Target, disease resistance protein RGA2 from Vitis vinifera: MQVVSSAKRALIGIGHLESLHILRIYECENLEFLLQGTQSLTALRSLAIGGCRSLETLAPSMKQLPSLEHLMNFDCEKLNSLDGNREDHVLGLGNLRVLMLRKLPKLEALPMCNLTSLDRLVIRECPQLTERCKKTTGEDWHKISHVSEICIDGVKTPEN

Starting minibinder, 64 residues: MDEEDEFLDYLLENEDNEPGGSEAFKEAKKKAKELEAQGLSKKEIFYELLIFYLQNHEDFLDDQ

Predicted structure:
Amino acid sequence: MQVVSSAKRALIGIGHLESLHILRIYECENLEFLLQGTQSLTALRSLAIGGCRSLETLAPSMKQLPSLEHLMNFDCEKLNSLDGNREDHVLGLGNLRVLMLRKLPKLEALPMCNLTSLDRLVIRECPQLTERCKKTTGEDWHKISHVSEICIDGVKTPEN
Amino acid sequence: MDEEDEFLDYLLENEDNEPGGSEAFKEAKKKAKELEAQGLSKKEIFYELLIFYLQNHEDFLDDQ
Repeated sequence: MQVVSSAKRALIGIGHLESLHILRIYECENLEFLLQGTQSLTALRSLAIGGCRSLETLAPSMKQLPSLEHLMNFDCEKLNSLDGNREDHVLGLGNLRVLMLRKLPKLEALPMCNLTSLDRLVIRECPQLTERCKKTTGEDWHKISHVSEICIDGVKTPEN
Repeated sequence: MDEEDEFLDYLLENEDNEPGGSEAFKEAKKKAKELEAQGLSKKEIFYELLIFYLQNHEDFLDDQ
């Protein structure tokens, strides 16, 4: 497990951690994007990002994480998209099993894909996303209607 | 924020006599102590506890 708690506008020197399975990025106030250029973390299965106040998107970095299974984003007040609203940036999300999103006031929508491997979705204090994920009526409901465990603001969505 | 710090201060107390069927709290204390020993800050420990309990389908912040 690698914990990063001080970074400039991007993570530097992370490319030599090619065998890294778990990455935690906490309180990196200046971080604006995760990976630079063609860097890839092909073994990374679990990514948590907490308290990164300058981070606006995870794109294009998500396609650089082809094995990602767990994604957790907490307290990133400027984060407004996970995929940059582009279909070519969602390729790294095919294996995602767990998505946890907390205190993301500017996150507007789920990625543009159906998150077909997703088993669990936890959303807390994400007001725009809560509206979009309302059962049957939300614009993003069709992306998650297959998810076995959905918890929004502490309320479990009834099965079926 | 102050509620999160208060919760962590409570968890990091060195008392084992917590009432009320608190296996979840015992696991949380053990996890928090391990993370503290690794040098994580209170905020970092809080994020790790969120991950730990939400992955185990427990919501230790809600009354149920």

The target site lies mostly on strands. A nonpolar patch (M72, F74, V98, M100, V122) is bordered by Y26 and charged residues, including R24, E27, D75, R102, R120 and R124. The binder lays helix 3 across it, with further contacts from helix 1 and the C-terminal loop. All structures and binding outcomes here are computed predictions, not measurements. Each mutant is built from, and compared with, the best design so far, called the incumbent.

## Mutant 1: E4K+D5E+Q64A

For predicted binding, is E4K+D5E+Q64A an upgrade or a downgrade?

Result: An upgrade, and the new incumbent. In helix 1, E4 forms salt bridges with target R102 and K103, whereas K4 pairs with target D75, which binder K43 and Y47 release. Neither E5 nor A64 holds a steady contact, so the lysine is a plausible contributor, though it is not isolated here.

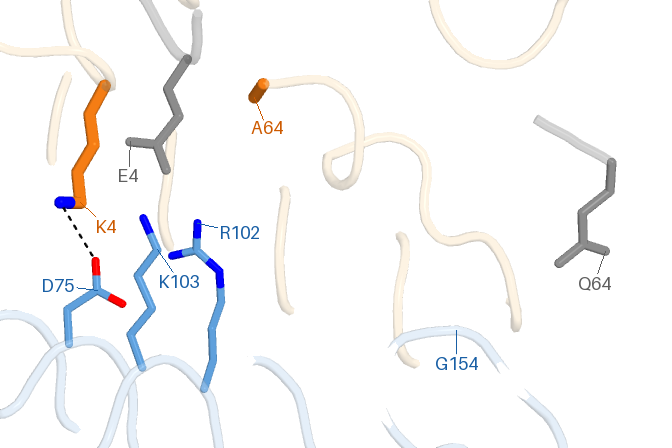
E4K and Q64A, old side chains gray and new ones orange, with target D75, R102, K103 and G154 in blue. Here and below, any dashes link polar atoms that lie close in one sampled model; some don't hold up in repeat predictions, and the text doesn't count them.

## Mutant 2: D59Y

The D59Y mutant and the incumbent are predicted to bind about equally. True or false?

Result: True, so the incumbent stays. This loop residue trades a salt bridge with target R124 for packing against G154, apparently an even exchange.

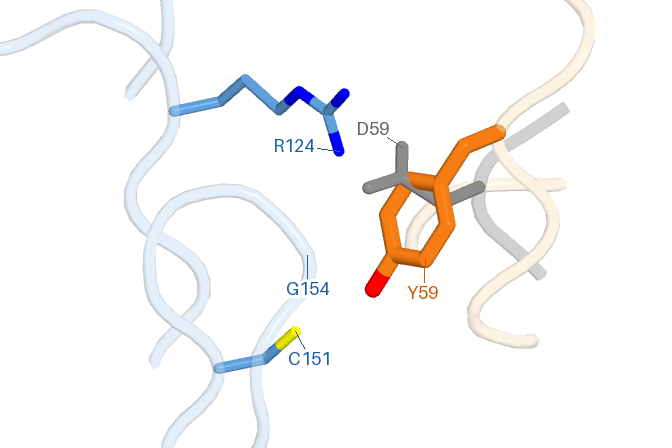
D59Y with target R124, C151 and G154.

## Mutant 3: I51Y

Relative to the incumbent, I51Y is expected to favor binding. True or false?

Result: False; it is expected to disfavor binding. From helix 3, I51 rests on target R24, M72 and F74. Tyrosine adds a hydrogen bond to target H70 but leaves R24, while binder L54 loses target M100 and R120. The larger ring may unsettle the helix.

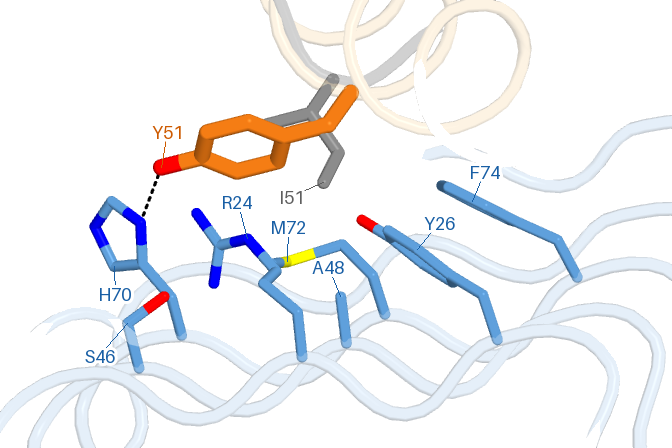
I51Y with target R24, H70, M72 and F74.

## Mutant 4: E48D

A quick check on E48D: predicted gain, loss or wash?

Result: Loss. In helix 3, E48 forms a salt bridge with target R24 and a hydrogen bond with Y26. Aspartate keeps Y26 but loses R24, probably because it is one carbon shorter.

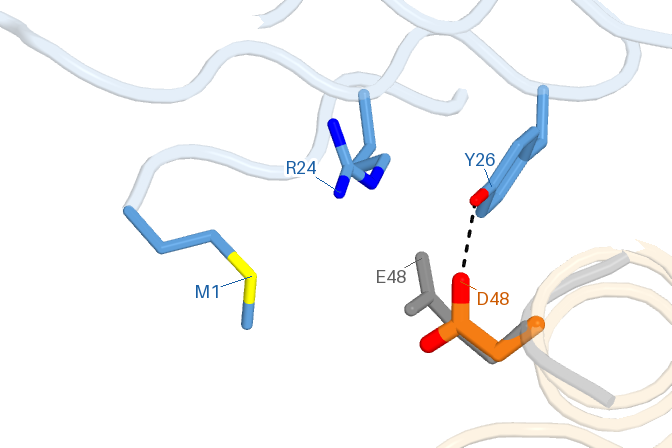
E48D with target M1, R24 and Y26.

## Mutant 5: E3D+K4E+E48R

Does E3D+K4E+E48R upgrade or downgrade modelled binding?

Result: A large downgrade. The mutant cannot be placed reliably, so its contacts are unknown. In the incumbent's pose, E4 would face target D75 and R48 would face target R24. Charge repulsion is a reasonable inference, but no single change can be blamed.

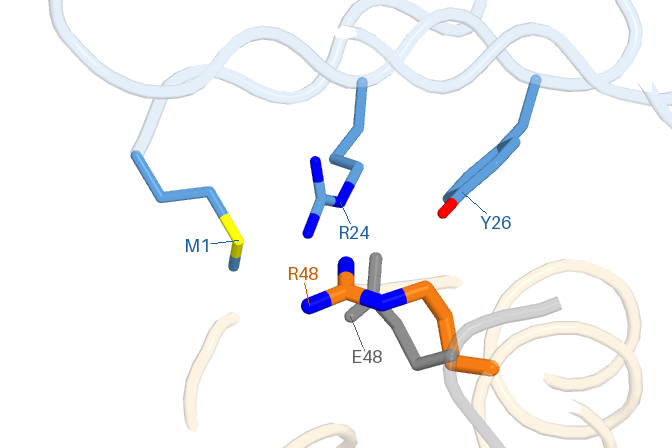
E48R, overlaid on the incumbent's pose, with target M1, R24 and Y26.

## Mutant 6: L54G

L54G leaves predicted binding about the same. True or false?

Result: False; the mutant is predicted to bind better and becomes the incumbent. Glycine in helix 3 gives up leucine's packing against target F74, M100 and V122 but keeps the backbone hydrogen bond to R120. Binder E3 gains a salt bridge with target R102, and binder Y47 meets target D75 again. Removing bulk may let the helix settle more favorably.

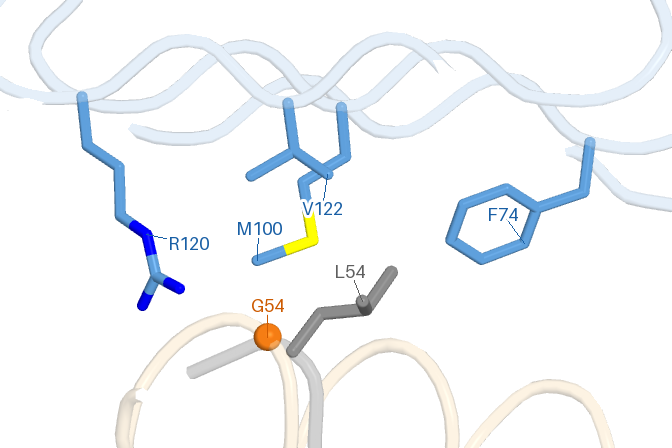
L54G with target F74, M100, R120 and V122.

## Mutant 7: E58G

E58G is predicted to favor binding. True or false?

Result: False; predicted binding is essentially unaffected, and the incumbent stays. Loop residue E58 has no lasting contact to lose, and glycine only grazes target R120.

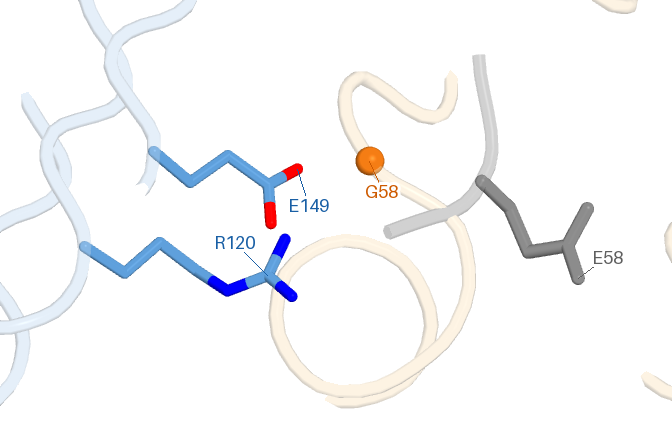
E58G, with the old binder overlaid on the new pose, beside target R120 and E149.

## Mutant 8: K4Q

Is K4Q a computed gain, loss or wash?

Result: Loss. Glutamine removes a positive charge near target R102, but also the salt bridge to D75. Binder E3 loses its bridges to target R102 and K103 too, suggesting that the lysine helps position helix 1.

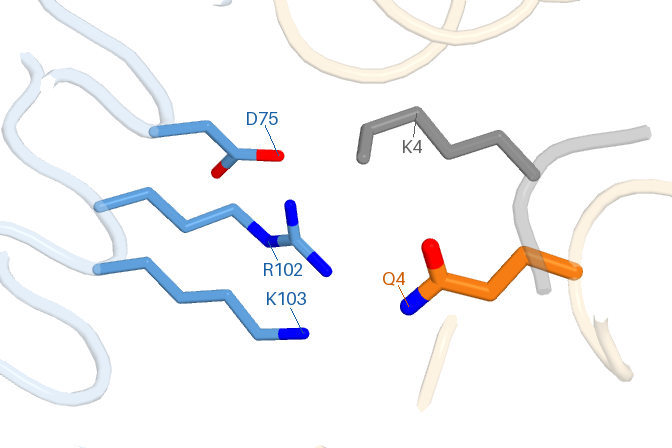
K4Q with target D75, R102 and K103.

## Mutant 9: E44M+L50W+G54E

Is E44M+L50W+G54E a predicted upgrade or downgrade?

Result: A large downgrade. In helix 3, M44 and W50 keep their predecessors' partners, while E54 puts an acid against nonpolar target M100. Binder E3 loses its salt bridges, and Y47 its hydrogen bond to the target G51 backbone. Added bulk or buried charge could be responsible, but the changes are not separated.

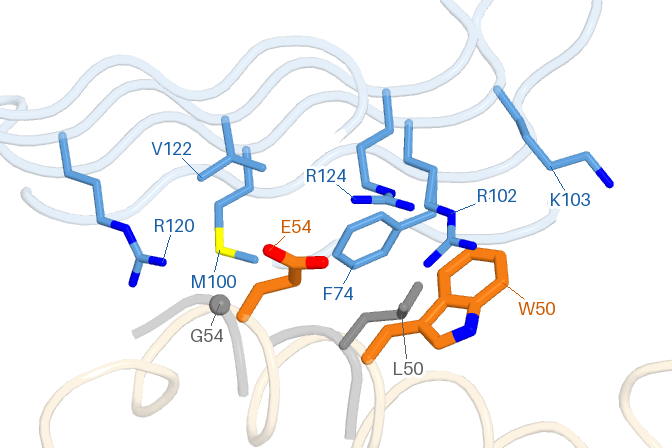
L50W and G54E with target F74, M100, R102 and R120.

## Mutant 10: Y47H+Q55F+L61E

Y47H+Q55F+L61E roughly matches the incumbent in modelled binding. True or false?

Result: False; it is predicted to bind far worse, with no dependable placement. Binder Q55 and L61 only brush the target, whereas Y47 in helix 3 packs among target Y26, E27, G50, F74 and D75 and hydrogen-bonds to E27 and the G51 backbone. Losing that tyrosine is the likeliest cause, though unproven.

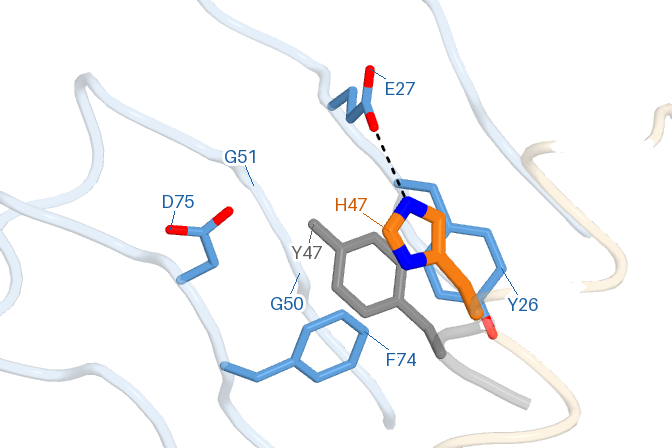
Y47H with target Y26, E27, G51 and F74.

## Mutant 11: G20E

G20E is expected to improve binding. True or false?

Result: False; predicted binding is about the same, and the incumbent stays. Neither residue at this loop position engages the target steadily.

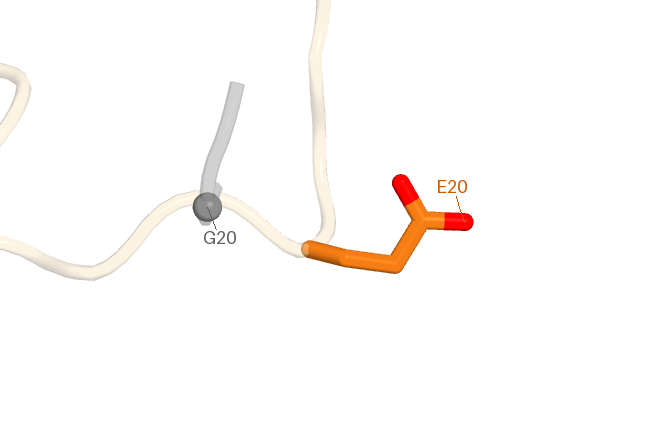
G20E, with the old binder overlaid on the new pose and no target residue near enough to draw.

## Mutant 12: Y53V+Q55L+E58G

What is the prediction for Y53V+Q55L+E58G: gain, loss or wash?

Result: Gain, and all three changes carry forward. Where Q55 in helix 3 skims the surface, leucine packs against target H70, V98 and M100, and its backbone hydrogen-bonds to R120. Binder F60 also gains target F74. V53 makes no steady contact and E58G alone is neutral, so leucine's nonpolar fit is a likely explanation, though the changes may cooperate.

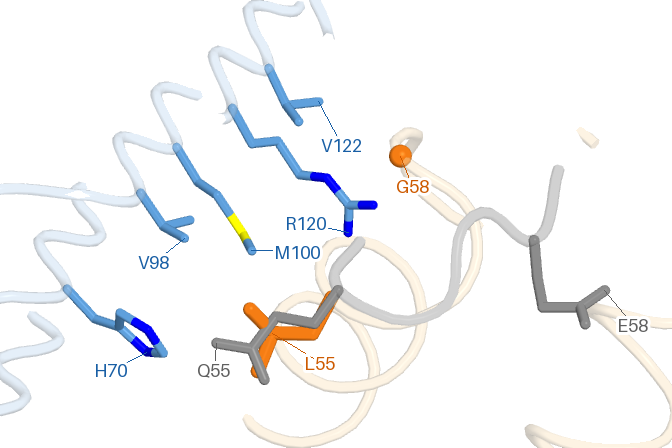
Q55L and E58G with target H70, V98, M100 and R120.

## Mutant 13: L8I+N17L+D59Q

For computed binding, is L8I+N17L+D59Q an upgrade or a downgrade?

Result: An upgrade, and the new incumbent. Binder positions 8 (helix 1) and 17 (a loop) make no steady target contact, and Q59 gives up a salt bridge with target R124. However, binder F60 gains target I123, and binder D63 hydrogen-bonds to the target G154 backbone. The C-terminal loop may sit better, but the contacts do not reveal which change matters.

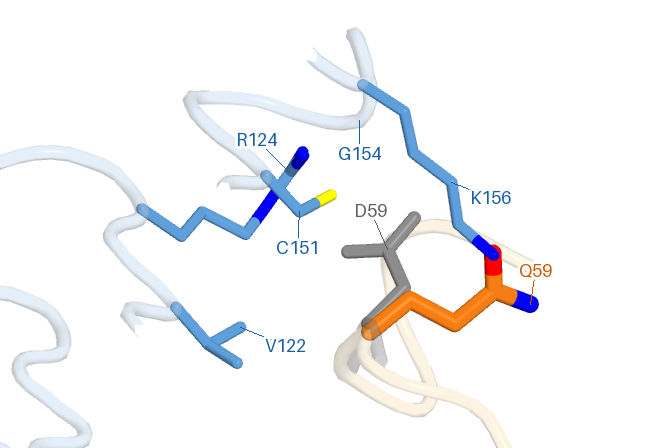
D59Q with target V122, R124, C151 and K156.

## Mutant 14: E48D+G54S+D63E

E48D+G54S+D63E and the incumbent are expected to bind about equally. True or false?

Result: False; the mutant is predicted to bind far worse. In the loop, E63 loses aspartate's hold on target R124 and G154, while S54 puts a side chain back against target M100. D48 keeps the bridge to target R24 this time, although E48D alone is unfavorable. Any of these conservative changes may contribute.

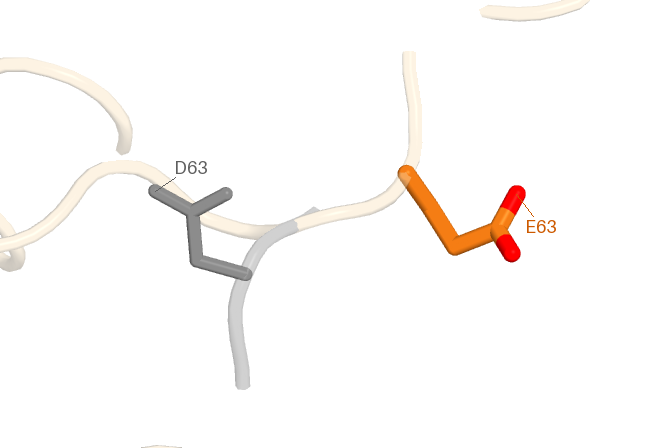
D63E, with the old binder overlaid on the new pose and no target residue within drawing range.

## Mutant 15: F46W+G58W+D62Q

F46W+G58W+D62Q favors modelled binding. True or false?

Result: False; it is predicted to disfavor binding strongly. Neutral Q62 loses the loop's salt bridges to target R102 and R124, and W46 in helix 3 loosens the packing against target R102. W58 lies against target V122, while binder F60 leaves target F74 and M100. Lost charge and crowding are both plausible causes.

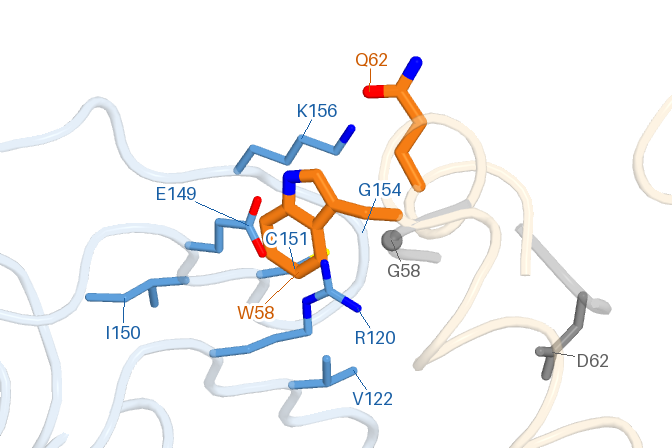
D62Q and G58W, with the old binder overlaid on the new pose, beside target R120, V122, C151 and K156.

## Mutant 16: K4M+E48L+D63E

A quick check on K4M+E48L+D63E: predicted gain, loss or wash?

Result: A heavy loss, with no trustworthy bound arrangement. Nonpolar M4 and L48 cannot form the incumbent's salt bridges to target D75 and R24, and the longer E63 may disturb the loop. Their individual shares are unknown.

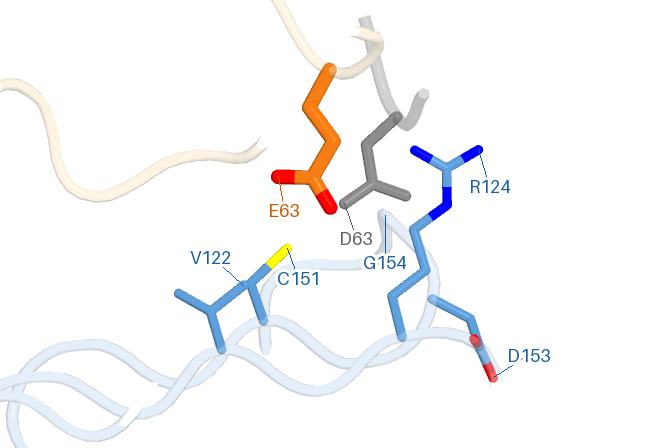
D63E with target R124, D153 and G154.

## What the target wants

The best design combines E4K+D5E+L8I+N17L+Y53V+L54G+Q55L+E58G+D59Q+Q64A. It is predicted to bind far better than the starting design, with a confidently modelled interface.

Its sequence: MDEKEEFIDYLLENEDLEPGGSEAFKEAKKKAKELEAQGLSKKEIFYELLIFVGLNHGQFLDDA

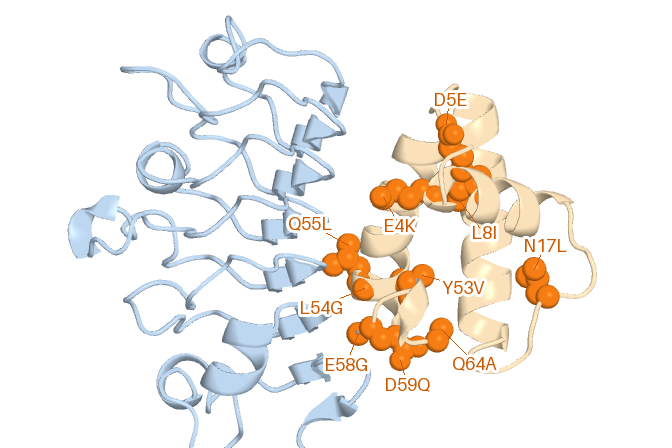
The final complex, target pale blue and binder pale orange, with side chains that differ from the start as orange spheres.

The predictions favor an interface carried by binder helix 3. It uses tyrosine at 47 for packing and hydrogen bonds around target E27, and glutamate at 48 for target R24 and Y26. Moderately sized nonpolar side chains at binder 50, 51 and 55 cover the nonpolar patch, with glycine preferred at 54.

Outside that helix, the favored design has lysine at 4 facing target D75, phenylalanine at 60 on the nonpolar patch, and aspartates at 62 and 63 beside target R124. Support for these loop residues comes only from contacts and combined changes.

The predictions argue against shortening binder E48, neutralizing K4 or placing tyrosine at 51. Less directly, they discourage removing the acid at 48 or 62, replacing Y47, lengthening D63, and adding bulk at 46, 50, 54 or 58.